The target was the MxaD protein from Pseudomonadota.

Target sequence: MLQRLALAFGLLLLGPLLATAHGPTPQRADETLAIAAPPDAVWKLVSGFGTIGDWHPLVQKVAVTGGEAAGAERVLTLAKGEITEGLDEVDTGAKRLSYRLLKENPEALPVSFYTATIEVKPAGDGSEVAWSARFYRADTTNEPPEDRNDEAAVAAMTDFIKQGLEGLKAKAAGK

Starting binder sequence: MTKEEIKEFVEKLIDEGKDNDEIIDAGFQKIWDQGSKADDRDYLRAFQDELEKNIEEYRKRNGQ

The predicted pose of the binder on its target:
């Protein structure tokens, strides 16, 4: 209530013009999960760009080109089709991997133009994994259908990340 | 936007202290506000690539 008024106040000079556009707004999904495995073991799973299907329950198949270096591309086969992602950055020291959507498929995942980061940090005897994404709805027109709107995008991306984190946790448990 | 307009747009926002995500988001909002290219995936992808190219070049030139 008061926080929304403060944010609107801070944007007063530009607010009216932006409010009439009705284009897609940027969305975020930010999830963390504690995993009872050493950071190096978890990072080995995360940094295998072409092996995400080994731990992510929603990823049925992966085809990768360009190995595990920045500029690599992976095609993920999901339940309803394929999407293509590109590897932007691998920072082994920070245990951080960043990637982006290169080719969307709204049937497979109702999002567009996402960038995402997975980071593995030490937490006690184990790890804390943070997985964040910025994205837009799949239908970028002003009147998207319900299955391609902002709400569908947030729900789908949040579910993808949450299930991925749980799969990563399960896989790391045997290591 | 032309390549020259994209370059000027990026450089201005970097000078204003915007981070890379803020610049990308601002660029997409300009295209979506125009409407005519709002669902042109090839255009939007090329536009994103040009934004990122200019971000990298300008930050490197400025030692960032």
């Amino acid at each position: 209530m008061l926080q929304r008024l403060a944010l609107a106040f801070g944007l007063l000079l530009l607010g009216p013009l932006l409010a009439t556009a009705h284009g897609p707004t940027p969305q975020r999904a930010d999830e963390t999960l504690a995993i009872a495995a050493p950071p190096d073991a978890v990072w080995k799973l995360v940094s295998g760009f072409g092996t995400i299907g080994d731990w992510h329950p929603l990823v049925q198949k992966v085809a990768v080109t360009g190995g595990e270096a920045a500029g690599a591309e992976r095609v993920l086969t999901l339940a309803k089709g394929e999407i293509t992602e590109g590897l932007d950055e691998v920072d082994t020291g920070a245990k951080r991997l960043s990637y982006r959507l290169l080719k969307e498929n709204p049937e497979a995942l109702p999002v567009s133009f996402y960038t995402a980061t997975i980071e593995v940090k030490p937490a006690g005897d184990g790890s804390e994994v943070a997985w964040s994404a910025r994205f837009y709805r799949a239908d970028t027109t002003n009147e998207p259908p319900e299955d391609r709107n902002d709400e569908a995008a947030v729900a789908a991306m949040t579910d993808f990340i949450k299930q991925g984190l749980e799969g990563l946790k399960a896989k790391a448990a045997g290591k | 936007m032309t390549k020259e307009e994209i370059k000027e747009f990026v450089e201005k926002l970097i000078d204003e202290g915007k981070d890379n995500d803020e610049i990308i988001d601002a660029g997409f909002q300009k295209i979506w506000d125009q409407g005519s290219k709002a669902d042109d995936r090839d255009y939007l992808r090329a536009f994103q690539d040009e934004l990122e190219k200019n971000i990298e070049e300008y930050r490197k030139r400025n030692g960032q």

Every structure and effect reported here came from a computational prediction of the interface, not from measurement.

## Design 1

With p.Arg41Tyr + p.Glu52Met, predicted affinity was much higher than for the starting binder, and this design became the incumbent. Both changes lay in the binder's third helix. Tyr41 lost arginine's salt bridge to target Glu104 but packed against it, kept the contacts with Phe113 and the Ala138 backbone, and added a hydrogen bond to Thr140. Met52 gave up a salt bridge to target Arg100 and only grazed that residue and Asp88. These contacts did not reveal which change mattered.

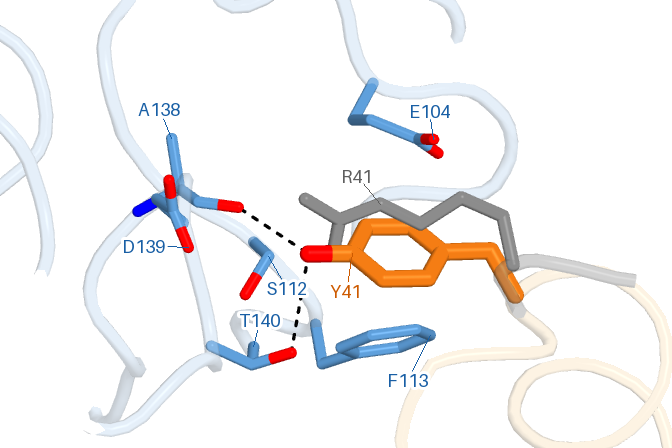
The p.Arg41Tyr change near target Glu104, Phe113, Ala138 and Thr140, with the old side chain gray, the new one orange and target residues blue. The close-ups each come from a single predicted structure, whose polar contacts are dashed; only those that persist from model to model count as bonds in the text.

## Design 2

Predicted affinity was much lower with p.Arg45Asp + p.Asp49Tyr, so the incumbent stayed. In the third helix, binder Arg45 had bonded to target Glu104 and the Leu102 backbone, while binder Asp49 had paired with target Arg100. The variant could not be placed reliably. Losing both salt bridges and putting an acid near Glu104 was a plausible cause.

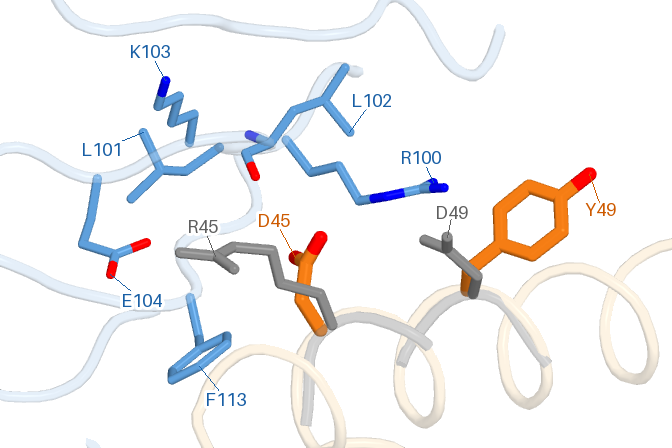
The p.Arg45Asp + p.Asp49Tyr variant laid onto the incumbent's pose, beside target Arg100, Leu102 and Glu104.

## Design 3

The change p.Gln29Leu gave lower predicted affinity and was dropped. Binder Gln29, in the second helix, had made a hydrogen bond to the backbone of target His22. Leucine has no polar side-chain group and only brushed that residue, suggesting that this target loop favored a hydrogen-bonding partner.

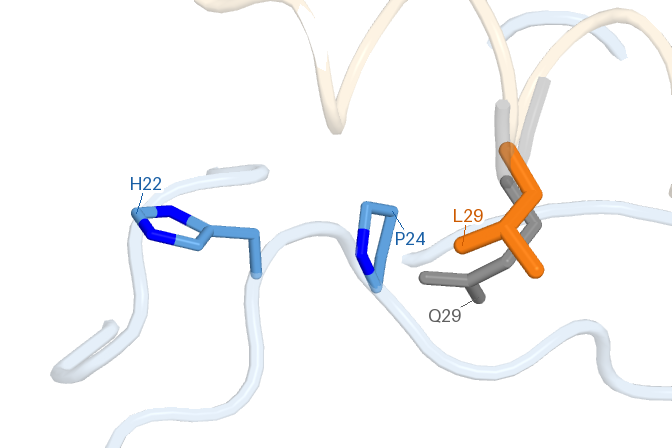
The p.Gln29Leu change beside target His22 and Pro24.

## Design 4

For p.Ile24Arg + p.Phe28Tyr, predicted affinity was lower, and neither change was kept. In the second helix, binder Ile24 had rested against target Arg134, whereas Arg24 lay against Thr115. Tyr28 preserved the ring's contacts with target Phe113 and Tyr136, but binder Asp21 lost its salt bridge to target Arg28. Either a positive charge near the target's arginines or a hydroxyl in the aromatic patch could have been responsible.

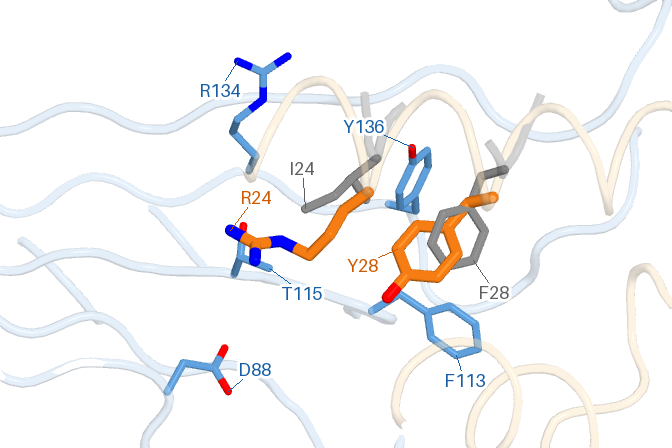
The p.Ile24Arg + p.Phe28Tyr changes with target Phe113, Thr115, Arg134 and Tyr136.

## Design 5

The reversion p.Tyr41Arg gave higher predicted affinity and became the incumbent. Binder Arg41 regained the salt bridge to target Glu104 while holding the contacts with Phe113, Ala138 and Thr140, so charge pairing probably explained its advantage.

This design differed from the start only by p.Glu52Met, which tied the gain in Design 1 to methionine. Removing an acid near target Asp88 may have outweighed the lost salt bridge to Arg100.

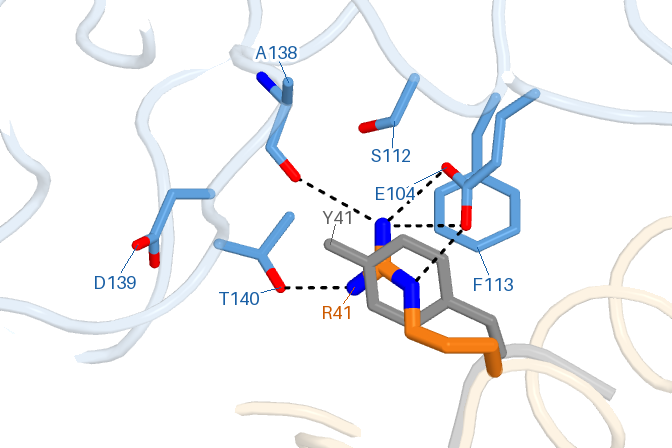
The p.Tyr41Arg change among target Glu104, Phe113, Ala138 and Thr140.

## Design 6

Combining p.Ile24Val + p.Asp39Gly made predicted affinity much lower, and the incumbent stood. The shorter Val24 no longer reached target Arg134, and Gly39, in a binder loop, lost faint contacts with target Thr140 and Thr141. Binder Trp32 also came off target Tyr136, although the third helix gained contacts with Glu104 and Arg100. Glycine may have loosened the loop, but its effect could not be separated from that of valine.

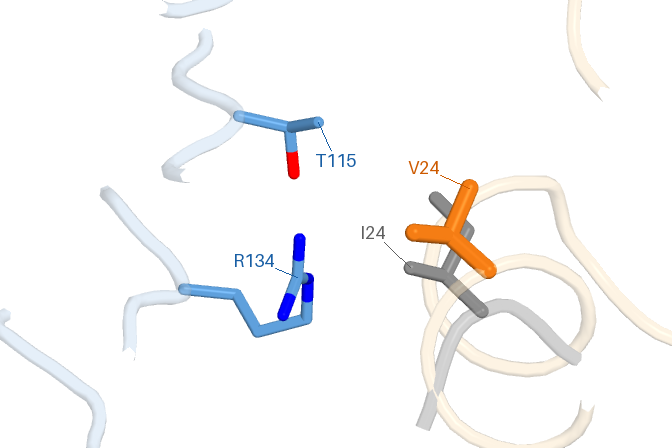
The p.Ile24Val change near target Thr115 and Arg134.

## Design 7

Predicted affinity was higher with p.Asp25Pro + p.Arg45Tyr, and both changes were carried forward. In the second helix, Pro25 still lay against target Pro26 and Arg134 but lacked aspartate's salt bridge to Arg134 and hydrogen bond to Tyr136. Binder Arg45 had bonded to the backbone of target Leu102. Tyr45 instead spread across target Leu101, Leu102, Glu104 and Phe113, with hydrogen bonds to Glu104 and the Phe113 backbone. Binder Trp32 and Gln48 also gained contacts. The broader packing plausibly outweighed the lost polar bonds.

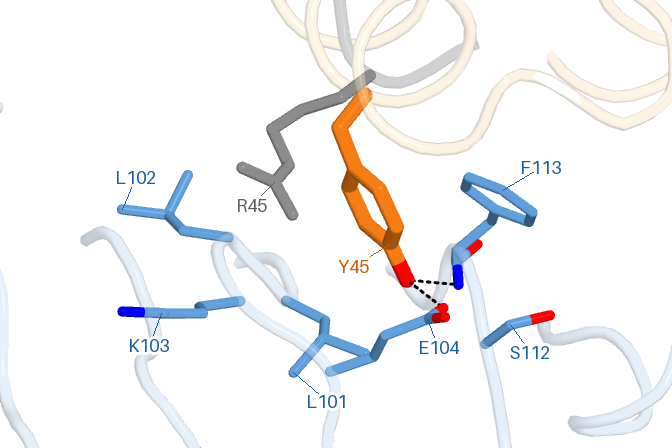
The p.Arg45Tyr change with target Leu101, Leu102, Glu104 and Phe113.

## Design 8

The pair p.Ile24Leu + p.Arg41Glu had much lower predicted affinity and was set aside. Binder Ile24 had touched target Arg134, and binder Arg41 had engaged target Glu104, Phe113, Ala138 and Thr140. No dependable binding arrangement emerged for the variant. Repulsion between the new glutamate and target Glu104 seemed likely, though leucine may also have contributed.

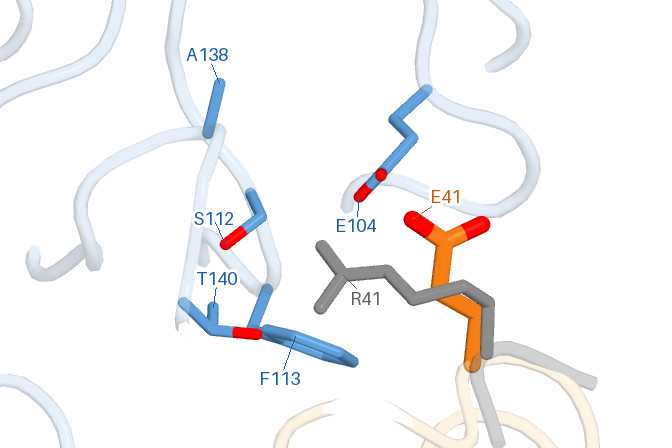
The p.Arg41Glu change near target Glu104, Phe113, Ala138 and Thr140.

## Design 9

With p.Gln48Leu, predicted affinity was higher, making this the incumbent. In the third helix, binder Leu48 lay against target Arg100 and Phe113 as glutamine had, but without the hydrogen bond to the Leu101 backbone. A nonpolar side chain probably suited the aromatic ring and arginine's hydrocarbon stem better. Meanwhile, target Arg134 traded its contacts with binder Ile24 and Pro25 for packing and a salt bridge with binder Asp21.

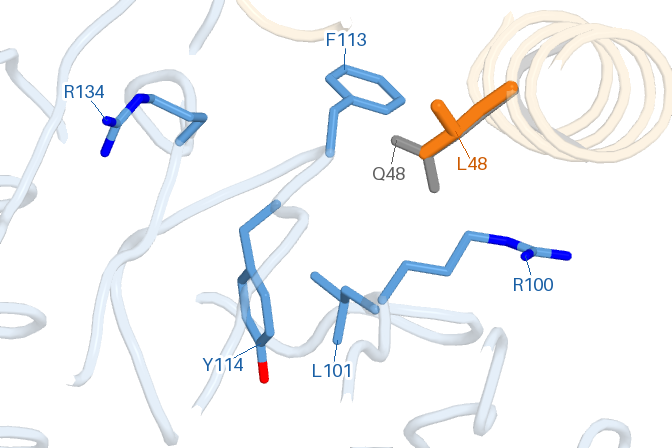
The p.Gln48Leu change beside target Arg100, Leu101 and Phe113.

## Design 10

Predicted affinity was essentially unchanged by p.Glu56Thr, which was not adopted. Binder Glu56, in the third helix, had sat near the similarly charged target Asp88, while threonine made no consistent contact. Any repulsion there apparently cost little.

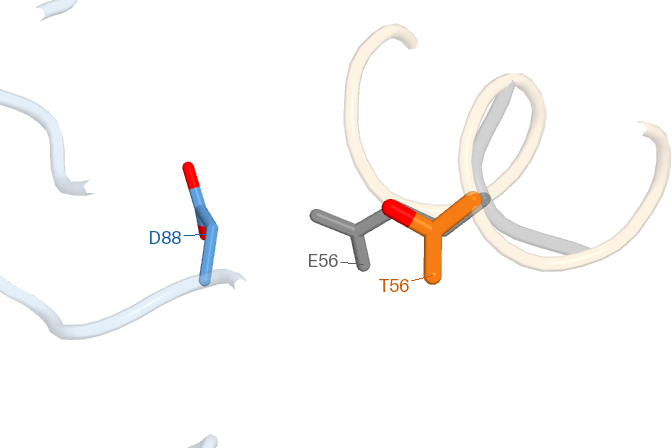
The p.Glu56Thr change near target Asp88.

## Design 11

After p.Phe28Glu, predicted affinity was much lower, so phenylalanine stayed. Its ring had packed against target Phe113 and Tyr136. Glutamate touched and hydrogen-bonded to Tyr136 but lost Phe113, and binder Asp21 lost its salt bridge to target Arg28. A charged group was probably a poor substitute for a ring in this aromatic patch.

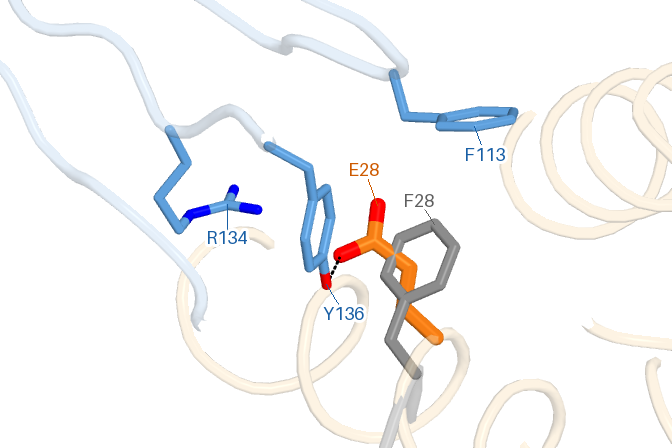
The p.Phe28Glu change among target Phe113, Arg134 and Tyr136.

## Design 12

The changes p.Gln29Tyr + p.Asp49Tyr gave much lower predicted affinity and were dropped. They replaced the binder's hydrogen-bonding partner for target His22 and its salt-bridge partner for target Arg100, and the variant's placement was uncertain. Design 2 had also contained p.Asp49Tyr, hinting that the acid mattered, but neither design tested that change alone.

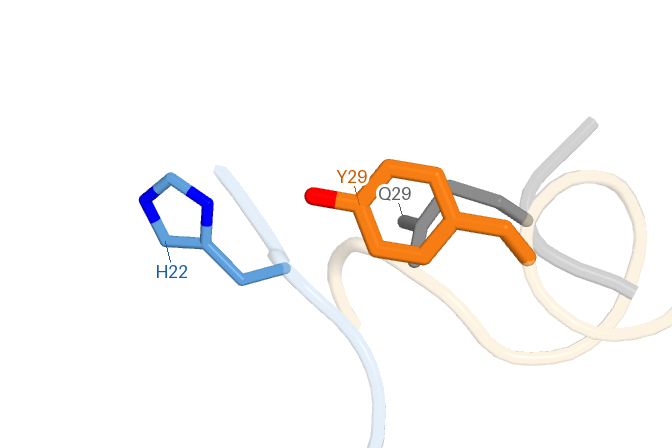
The p.Gln29Tyr change beside target His22, with the variant laid onto the incumbent's pose.

## Design 13

Predicted affinity was much lower for p.Arg41Gln + p.Tyr45Met, leaving the incumbent in place. Binder Gln41 still touched target Phe113, but offered Glu104 only a hydrogen bond in place of a salt bridge and lost the bonds to Ala138 and Thr140. Binder Met45 packed against target Leu101, Leu102 and Phe113, without tyrosine's hydrogen bonds or its contact with Glu104. The binder also shifted, perhaps because both changes loosened its hold around that glutamate.

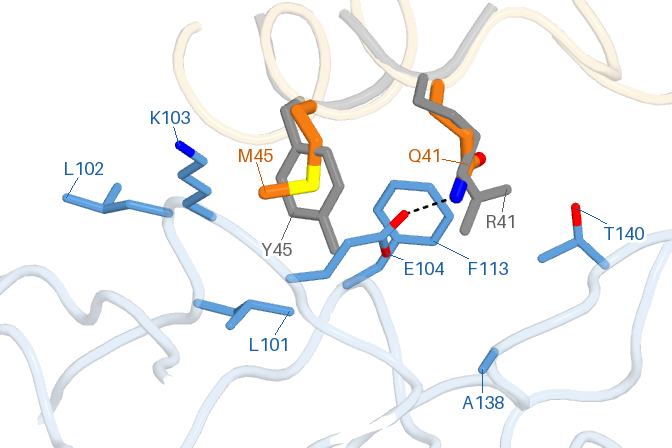
The p.Arg41Gln + p.Tyr45Met changes with target Leu101, Leu102, Glu104, Phe113, Ala138 and Thr140.

## Design 14

The change p.Tyr45Phe left predicted affinity about the same, and tyrosine was retained. Binder Phe45 covered target Leu101, Leu102, Glu104 and Phe113 as before, but made neither of tyrosine's hydrogen bonds. The ring therefore appeared to matter more than the hydroxyl.

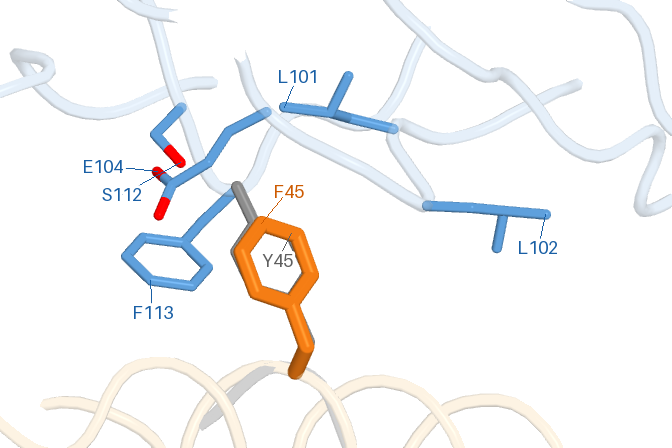
The p.Tyr45Phe change beside target Leu101, Leu102, Glu104 and Phe113.

## Design 15

The reversion p.Pro25Asp made little difference to predicted affinity, so proline stayed. Both binder residues touched target Pro26. Aspartate added salt bridges to target Arg28 and Arg134, while binder Asp21 lost its own to Arg134, possibly offsetting the benefit. The tie suggested that p.Arg45Tyr had supplied the gain in Design 7.

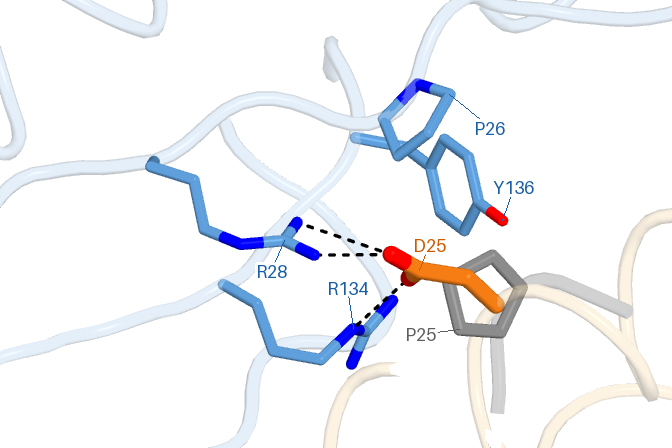
The p.Pro25Asp change with target Pro26, Arg28, Arg134 and Tyr136.

## Design 16

On its own, p.Arg41Glu gave much lower predicted affinity and was not kept. The variant could not be positioned with confidence. Glutamate presumably repelled target Glu104 and could not reproduce arginine's hydrogen bonding with the Ala138 backbone and Thr140. Charge reversal alone could thus have accounted for Design 8.

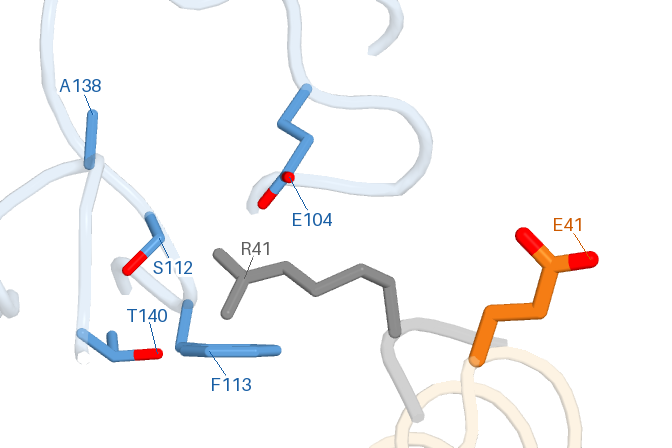
The p.Arg41Glu variant laid onto the incumbent's pose, near target Glu104, Phe113, Ala138 and Thr140.

## Design 17

Predicted affinity stayed roughly level with p.Ala38Glu, and the incumbent remained. At this binder loop position, alanine and glutamate each made only glancing contact with target Thr140, which probably explained why the added size and charge were tolerated.

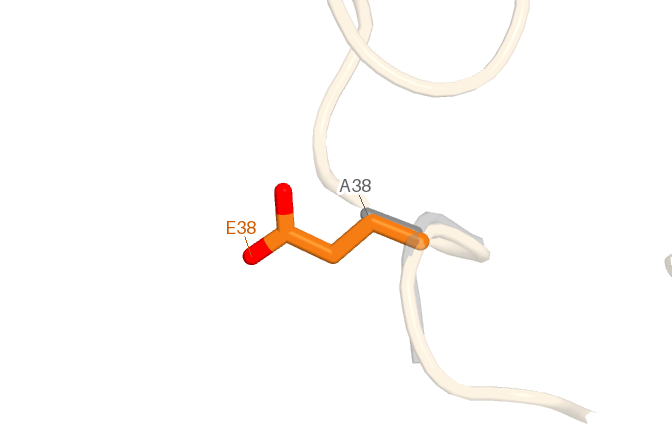
The p.Ala38Glu change, with no target residue close enough to be drawn.

## Design 18

With p.Phe28Val, predicted affinity was much lower, and the change was dropped. Binder Val28 kept the contact with target Tyr136 but, like glutamate, lost Phe113. Being nonpolar was apparently not enough, and the position seemed to need a side chain that spanned both target rings.

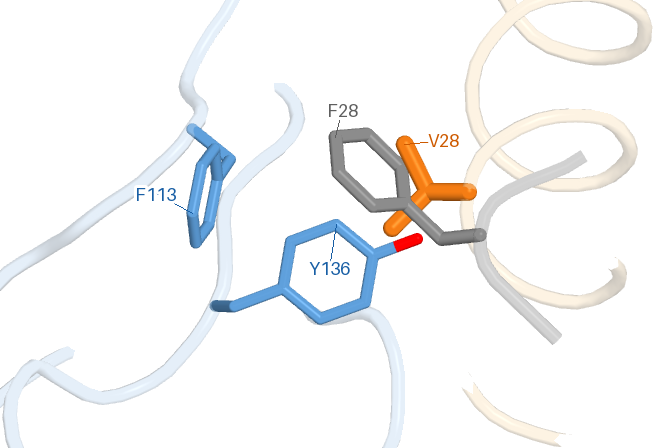
The p.Phe28Val change beside target Phe113 and Tyr136.

## Overall best

Design 9 ranked best, carrying p.Asp25Pro + p.Arg45Tyr + p.Gln48Leu + p.Glu52Met. Its predicted affinity was much higher than that of the starting binder, and its interface was modelled with confidence.

Final binder sequence: MTKEEIKEFVEKLIDEGKDNDEIIPAGFQKIWDQGSKADDRDYLYAFLDELMKNIEEYRKRNGQ

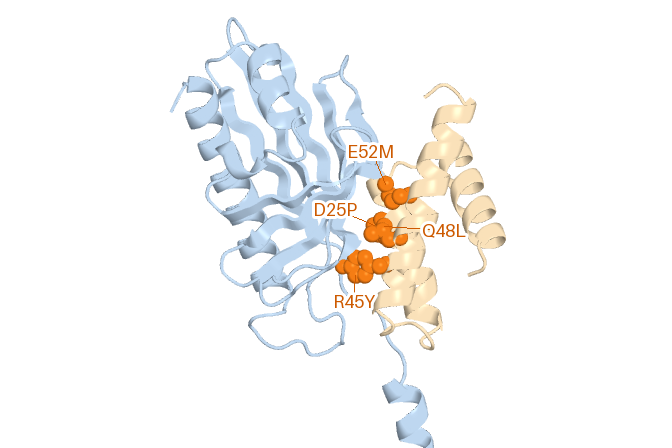
The whole final complex, with the target pale blue, the binder pale orange and side chains that differ from the start as orange spheres.

## What the predictions favored

The predictions favored a nonpolar cluster around target Phe113, formed by binder Phe28, Trp32, Leu44, Tyr45 and Leu48, although Trp32 and Leu44 were never varied. Binder position 28 did best with phenylalanine bridging target Phe113 and Tyr136, and position 45 accepted either tyrosine or phenylalanine. Beside target Arg100, leucine at binder position 48 and methionine at 52 outranked the polar residues they replaced, even at the cost of a hydrogen bond or salt bridge.

Around that cluster, the clearest preference was for arginine at binder position 41, paired with target Glu104 and bonded to Ala138 and Thr140. Binder Gln29 was favored as a partner for the backbone of target His22. Keeping binder Asp49 opposite target Arg100 also looked useful, though that evidence came only from paired changes. Binder positions 25, 38 and 56 tolerated the alternatives tried.

The predictions argued against an acid at binder position 41, a small or charged side chain at 28, and leucine at 29. They also disfavored changing positions 41 and 45 together in a way that weakened their contacts with target Glu104.